The target is a PH domain-containing protein from Bacillaceae: MVEVKKTMRFTFFEEVEVPQELYTMLIEGEKAEVAYKTVRDVAVVTNKRIMIADRQGITGEKLEVYTIPFKSIILYSSENGGALDIDAELELWTKVGKLKLSLNKKVDIRKLDRLIATNIL

The starting design is a 78-residue minibinder: SLEELIKFFKLMGDFYKHVKEKIKKIKNPKRRKELEKLLERYRRAIEAGDVKLTRRLADEVYDLLNEIEDEEEEAEEQ

This is the structural model for those sequences.
Amino acid sequence: MVEVKKTMRFTFFEEVEVPQELYTMLIEGEKAEVAYKTVRDVAVVTNKRIMIADRQGITGEKLEVYTIPFKSIILYSSENGGALDIDAELELWTKVGKLKLSLNKKVDIRKLDRLIATNIL
Amino acid sequence: SLEELIKFFKLMGDFYKHVKEKIKKIKNPKRRKELEKLLERYRRAIEAGDVKLTRRLADEVYDLLNEIEDEEEEAEEQ
Repeated sequence: MVEVKKTMRFTFFEEVEVPQELYTMLIEGEKAEVAYKTVRDVAVVTNKRIMIADRQGITGEKLEVYTIPFKSIILYSSENGGALDIDAELELWTKVGKLKLSLNKKVDIRKLDRLIATNIL
Repeated sequence: SLEELIKFFKLMGDFYKHVKEKIKKIKNPKRRKELEKLLERYRRAIEAGDVKLTRRLADEVYDLLNEIEDEEEEAEEQ
């Protein structure tokens, strides 16, 4: 049996406030560290996971929330955008597939990198 | 509200710029042309202030870009 792993791709455009809807989904002992605006909703990085909300439907009536536990990450890499306007990228390999995050220049990659490293190491 | 519309179109513009940069890295010229054509329709929807069309085209651009990147990632692994 051949299983095709799909790469999930998201772009973080800027830091935003944690949406109330996602904030209420946090569990005991979980703290939201930062939230980022994506093209279709928001991502939240906590001390336990990366939550990516993906709003779907013509009026945005359907909300899917992906949870990527830090414990599921087995390999992590980052690529600087280099000089000028090139976006930075982070790659996170999980047991079920790869997550690629493109970071707009407005996003502090060092802050995000430290948050991820702190929670997987 | 007017504030929400302004934020929406600012985000849609940021996404447009993101895809413009991604297009530069697409190696397959046929697929690059396909995305460029879709992106031009997206740009025009933004300029027209058409919320419903812009949202739909953003989804289409997002899906097509992901499809192309999947194809090129698979080719690179071989």

The site spans several target strands and neighbouring loops. Target F13 and V39 form a hydrophobic patch beside T11, with basic R9, K37, R40, K98 and K106 and acidic E89 around it. Binder helix 1 covers the patch, while helix 3 presents acidic side chains to target R9, R40 and K98.

All structures and the effects of each substitution are inferred by computation, not measured. Each step modifies the current lead, the best design so far, and is compared with it. Substitutions are always in the binder.

## Step 1: F15M+E69P

F15 rests on target F13 and V39, and E69 forms a salt bridge with target R9. Predicted binding is greatly reduced, and no reliable pose emerges. Proline probably disrupts helix 3, though methionine may contribute to the loss.

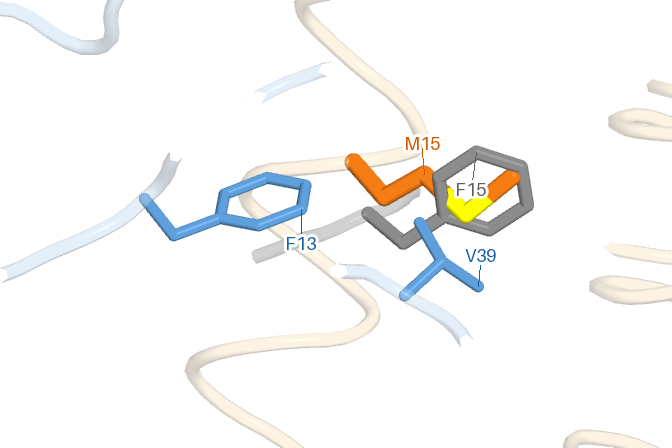
F15M beside target F13 and V39, with the old side chain gray, the new one orange and target residues blue. Here and below, any dashes link polar atoms that lie close in one sampled model; the text goes by what most predictions agree on, which may be fewer bonds.

## Step 2: H18Y+E69M

H18 hydrogen-bonds to target T11, while E69 pairs with target R9. The variant is a far poorer predicted binder, with an uncertain placement. Tyrosine's hydroxyl may fit badly, or methionine may suit R9 poorly; their effects cannot be separated.

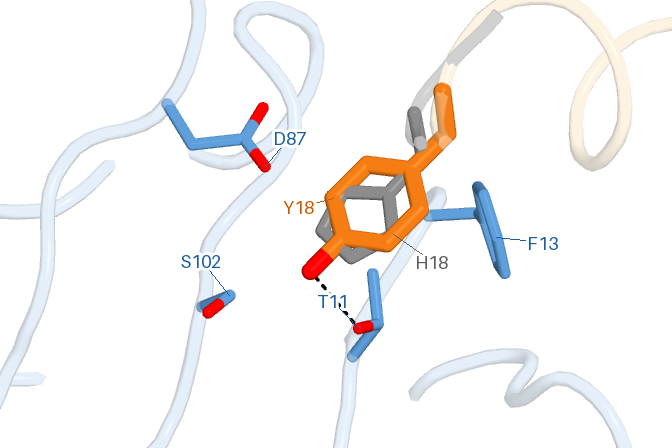
H18Y with target T11, F13, D87 and S102.

## Step 3: L11K+E73T

L11 lies against target F13, K37 and V39. E73 hydrogen-bonds to target T7 and forms salt bridges with target R9 and K98. The modelled interaction gets much weaker, leaving no dependable geometry. Plausibly, lysine brings unwelcome charge to the hydrophobic patch while threonine gives up the salt bridges.

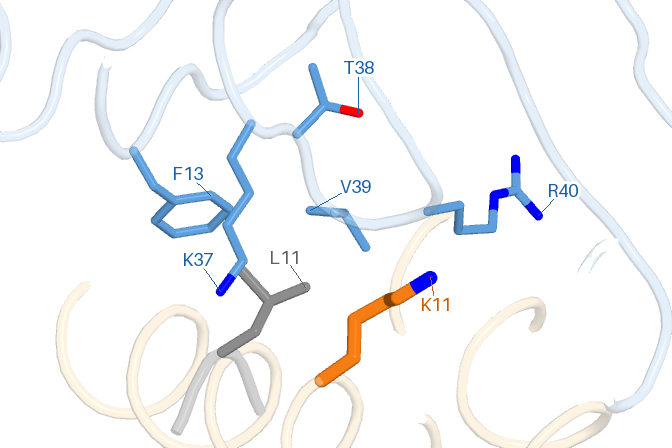
L11K among target F13, K37, V39 and R40.

## Step 4: L11F

Only L11, the contact with target F13, K37 and V39, changes here. The substitution is expected to hurt. Phenylalanine keeps those partners and adds target T38, but binder D14 loses its packing on target F13 and sits near the like-charged target E14. The larger ring may displace helix 1.

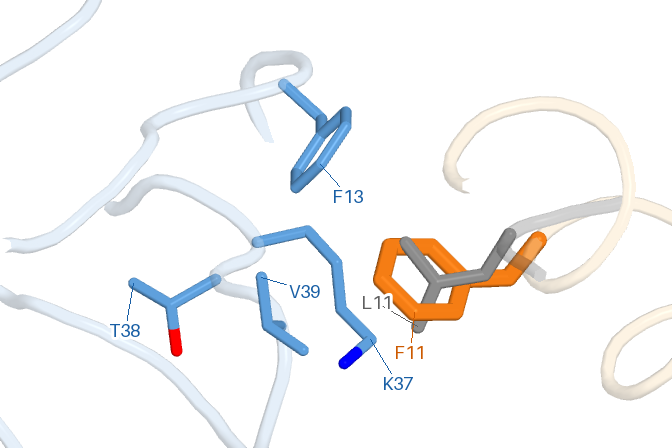
L11F against target F13, K37, T38 and V39.

## Step 5: K22L+E69D

K22 and E69 form salt bridges with target E89 and R9, respectively. This variant is predicted to bind far more weakly and cannot be placed reliably. Leucine removes a charge pair and aspartate shortens the reach toward R9, either of which could matter.

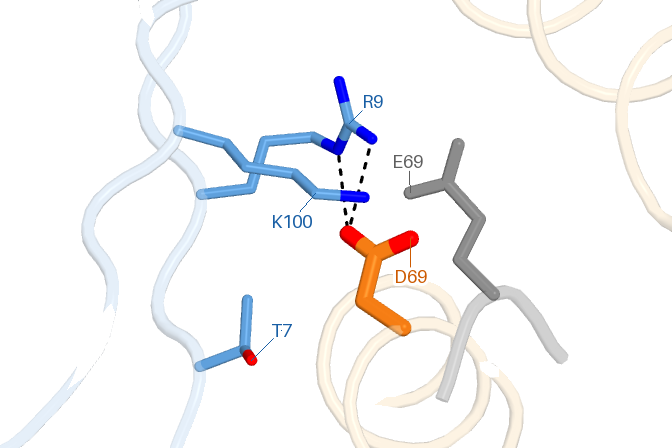
E69D near target T7, R9 and K100.

## Step 6: H18R

H18 both touches and hydrogen-bonds to target T11. With arginine, predicted binding drops sharply. The new contacts are uncertain, but a long, charged side chain probably fits poorly where a compact ring lies against the strand.

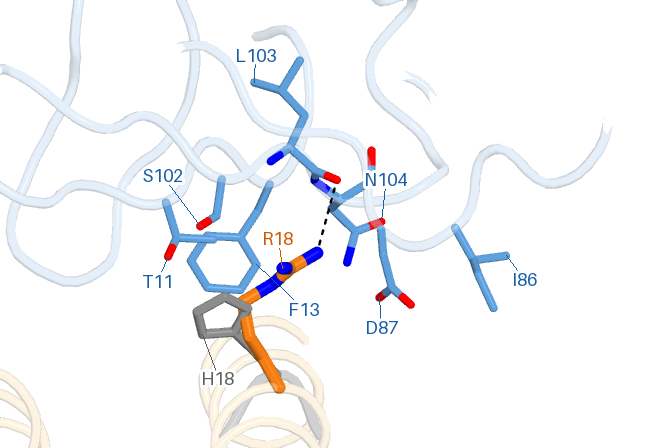
H18R with target T11, F13, D87 and S102.

## Step 7: E73K

E73 engages target T7, R9 and K98. Reversing its charge is expected to hurt badly. No trustworthy pose remains, and the likely cause is that attraction to R9 and K98 becomes repulsion.

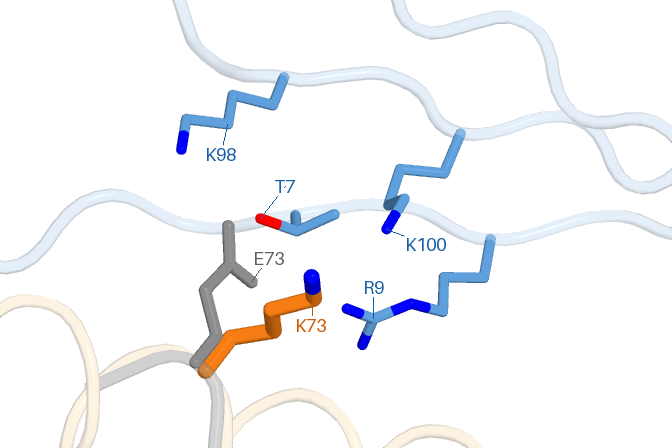
E73K facing target T7, R9, K98 and K100.

## Step 8: E21R

E21, on helix 1, has no steady partner on the target. Predicted binding is improved, and E21R is carried forward as the current lead. Arginine shows no consistent contact at this stage either, so the contacts do not explain the gain.

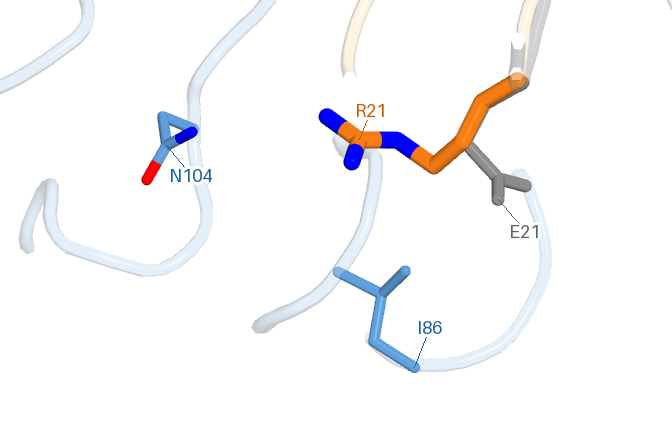
E21R near target I86 and N104.

## Step 9: E69D+E73R

Both glutamates pair with target R9, and E73 also reaches target T7 and K98. The result is a much poorer predicted binder without a settled pose. As in step 7, a positive residue at 73 probably repels the basic surface.

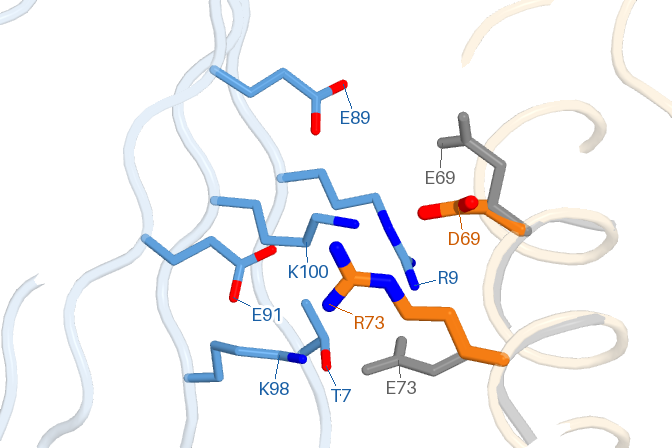
E69D+E73R laid onto the earlier design's pose, near target T7, R9 and K98.

## Step 10: D59L+E69D

In the current lead, D59 only grazes target R40 and G57, while E69 pairs with target R9. The modelled interaction becomes far weaker, and its geometry is unclear. Removing an acid near R40 may cost something, but E69D, shared with steps 5 and 9, is also suspect.

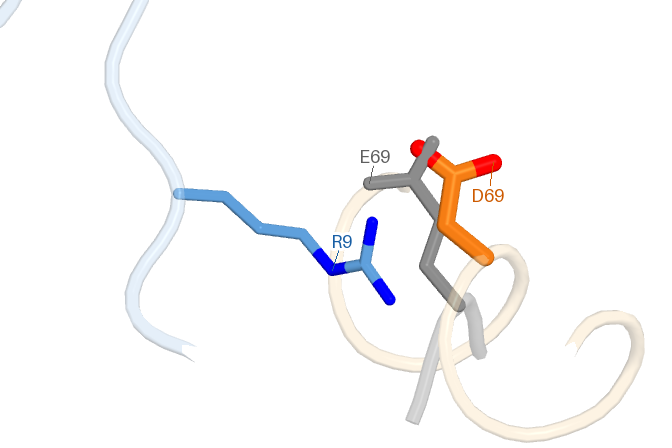
E69D beside target R9.

## Step 11: K10E+H18L

K10 sits near the like-charged target K106, and H18 hydrogen-bonds to target T11. Predicted binding is reduced. E10 has no regular partner, and L18 touches T11 without the hydrogen bond. Leucine may offer too little packing to make up for the lost ring and bond.

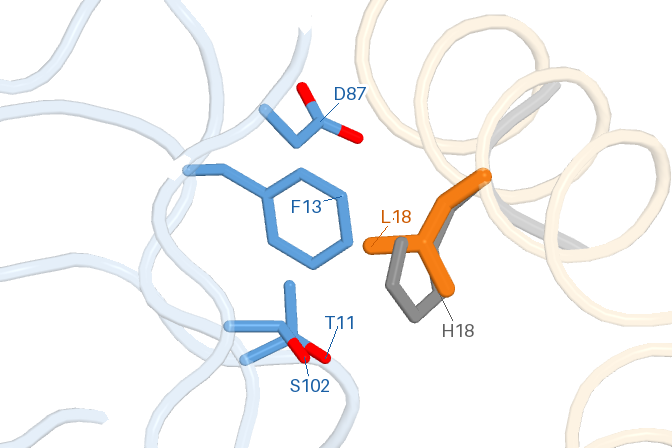
H18L with target T11, F13, D87 and S102.

## Step 12: D14Y+E69M

D14 leans on target F13 and forms a salt bridge with target K106; E69 pairs with target R9. Together the substitutions are expected to hurt greatly, and no convincing arrangement emerges. Neither new residue can form a salt bridge, and tyrosine may also crowd F13.

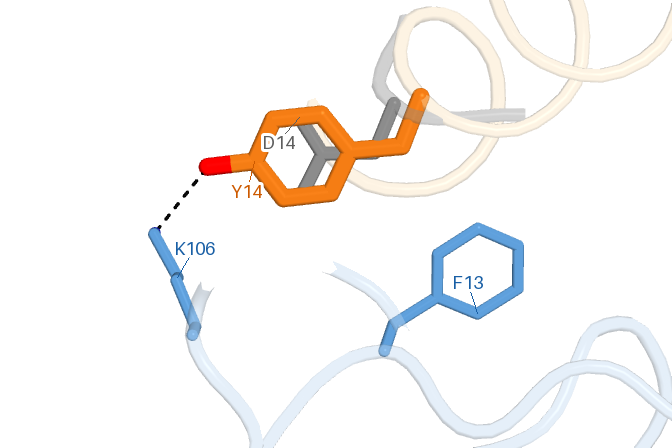
D14Y beside target F13 and K106.

## Step 13: K10E+F15V

K10 lies near target K106, and F15 covers target F13 and V39. The variant is predicted to bind more tightly, so both substitutions join the current lead.

V15 keeps both hydrophobic partners, and E10 makes no steady contact. Binder Y62 leaves target R40 and the R9 backbone to pack against target T11, hydrogen-bonding to its side chain and backbone. The smaller valine may allow this shift, while E10 may relieve repulsion; neither can take sole credit.

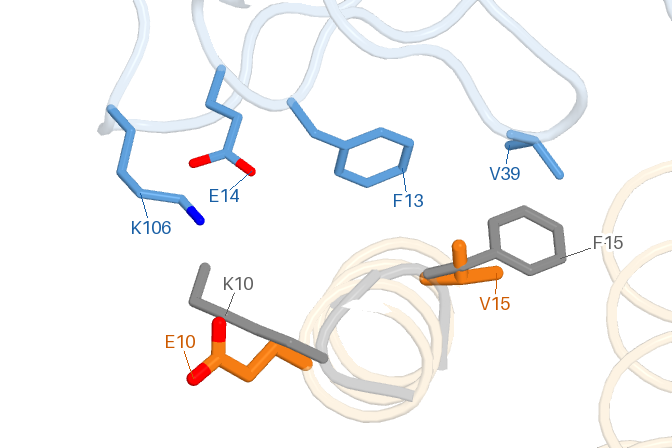
K10E+F15V with target F13, E14, V39 and K106.

## Step 14: H18F+E69A

H18 now hydrogen-bonds to target T11 and D87. E69 holds target R9 through packing, a salt bridge and a backbone hydrogen bond. The modelled interaction gets stronger, and the pair is kept.

F18 packs against target T11, D87 and S102, A69 still touches R9, and binder V15 loses contact with target V39. Broader ring packing and alanine's preference for helices may outweigh the lost polar bonds. The E69 salt bridge is dispensable here, so its loss alone is a doubtful explanation for earlier setbacks.

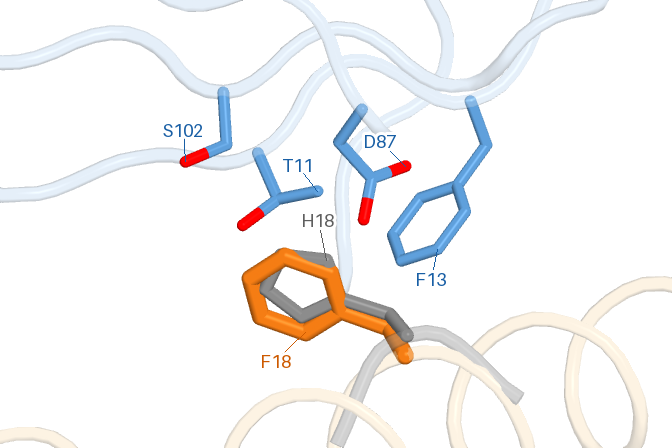
H18F with target T11, F13, D87 and S102.

## Step 15: D14T

D14 contacts target F13 and pairs with target K106. Threonine makes a poorer predicted binder. It retains F13 but loses the salt bridge, the likely cost. Binder V15 regains target V39, and binder R21 hydrogen-bonds to target N104 while approaching the like-charged target K105.

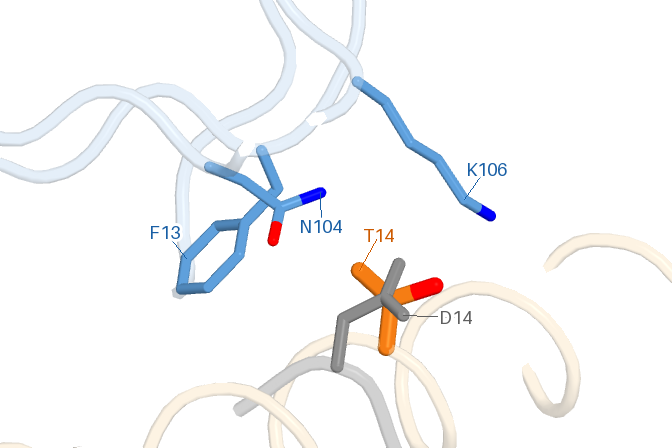
D14T near target F13, N104 and K106.

## Step 16: K52A

K52, on helix 3, makes no lasting contact with the target. Predicted binding is essentially unchanged, and the current lead keeps lysine. Alanine finds no partner either, consistent with a position outside the interface.

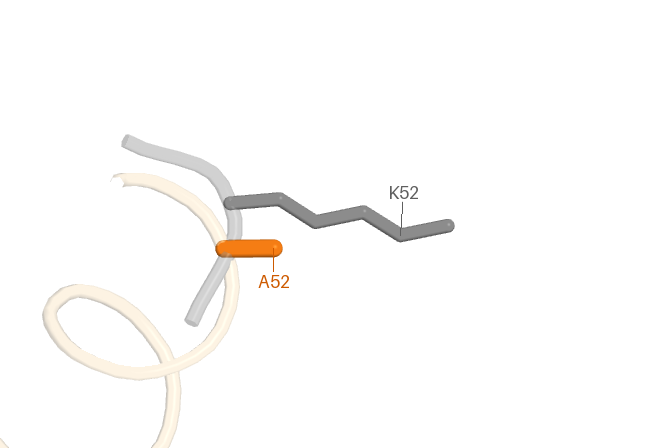
K52A, with no target residue close enough to draw.

## Step 17: Y62M+E77A

Y62 hydrogen-bonds to target T11 and rests on it and target V39; E77 has no stable partner. The variant is predicted to bind more weakly. M62 touches target F13 and V39, A77 stays unengaged, and binder D14 leaves target F13 and nears target E14. Losing the hydrogen bonds to T11 is the likeliest cause.

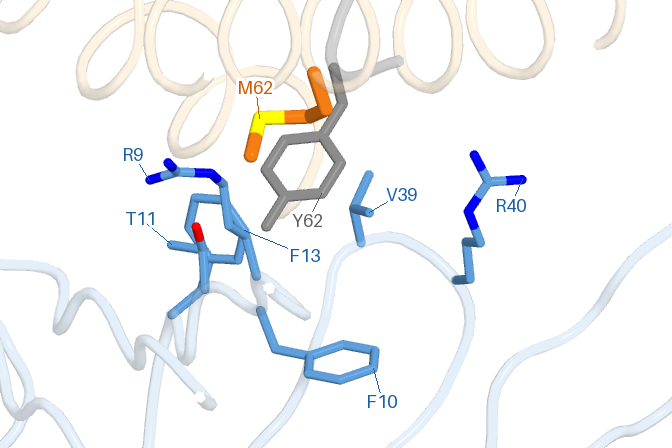
Y62M among target R9, T11, F13, V39 and R40.

## The final design and what the target favors

The best design, from step 14, carries K10E+F15V+H18F+E21R+E69A: SLEELIKFFELMGDVYKFVKRKIKKIKNPKRRKELEKLLERYRRAIEAGDVKLTRRLADEVYDLLNEIADEEEEAEEQ

It is a far better predicted binder than the start, with a confidently modelled interface. In this structure binder R21 forms a salt bridge with target D87, a contact not evident when E21R first appears.

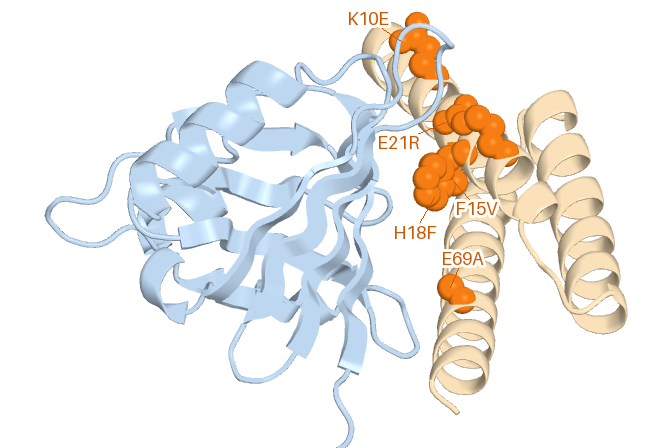
The final complex, with the target pale blue, the binder pale orange and side chains that differ from the start as orange spheres.

On binder helix 1, the predictions favor modest hydrophobic side chains against target F13: leucine at 11 and, in combination with E10, valine at 15. Phenylalanine at 18, introduced together with A69, spreads over target T11, D87 and S102. Complementary charges surround this core, with binder D14, R21 and K22 meeting target K106, D87 and E89, respectively.

On helix 3, they favor tyrosine at 62 to hydrogen-bond with target T11, and glutamate at 73 for target T7, R9 and K98. Binder D59 and D63 pair with target R40, and binder D70 with target R9, though none is tested alone. Alanine suffices at 69, whereas proline, methionine and aspartate appear there only in pairs with much weaker predicted binding.

The predictions argue most strongly against positive charge at binder positions 18 and 73. They also disfavor a bulky ring at 11, removing the acid at 14 and giving up the hydrogen bonds at 62.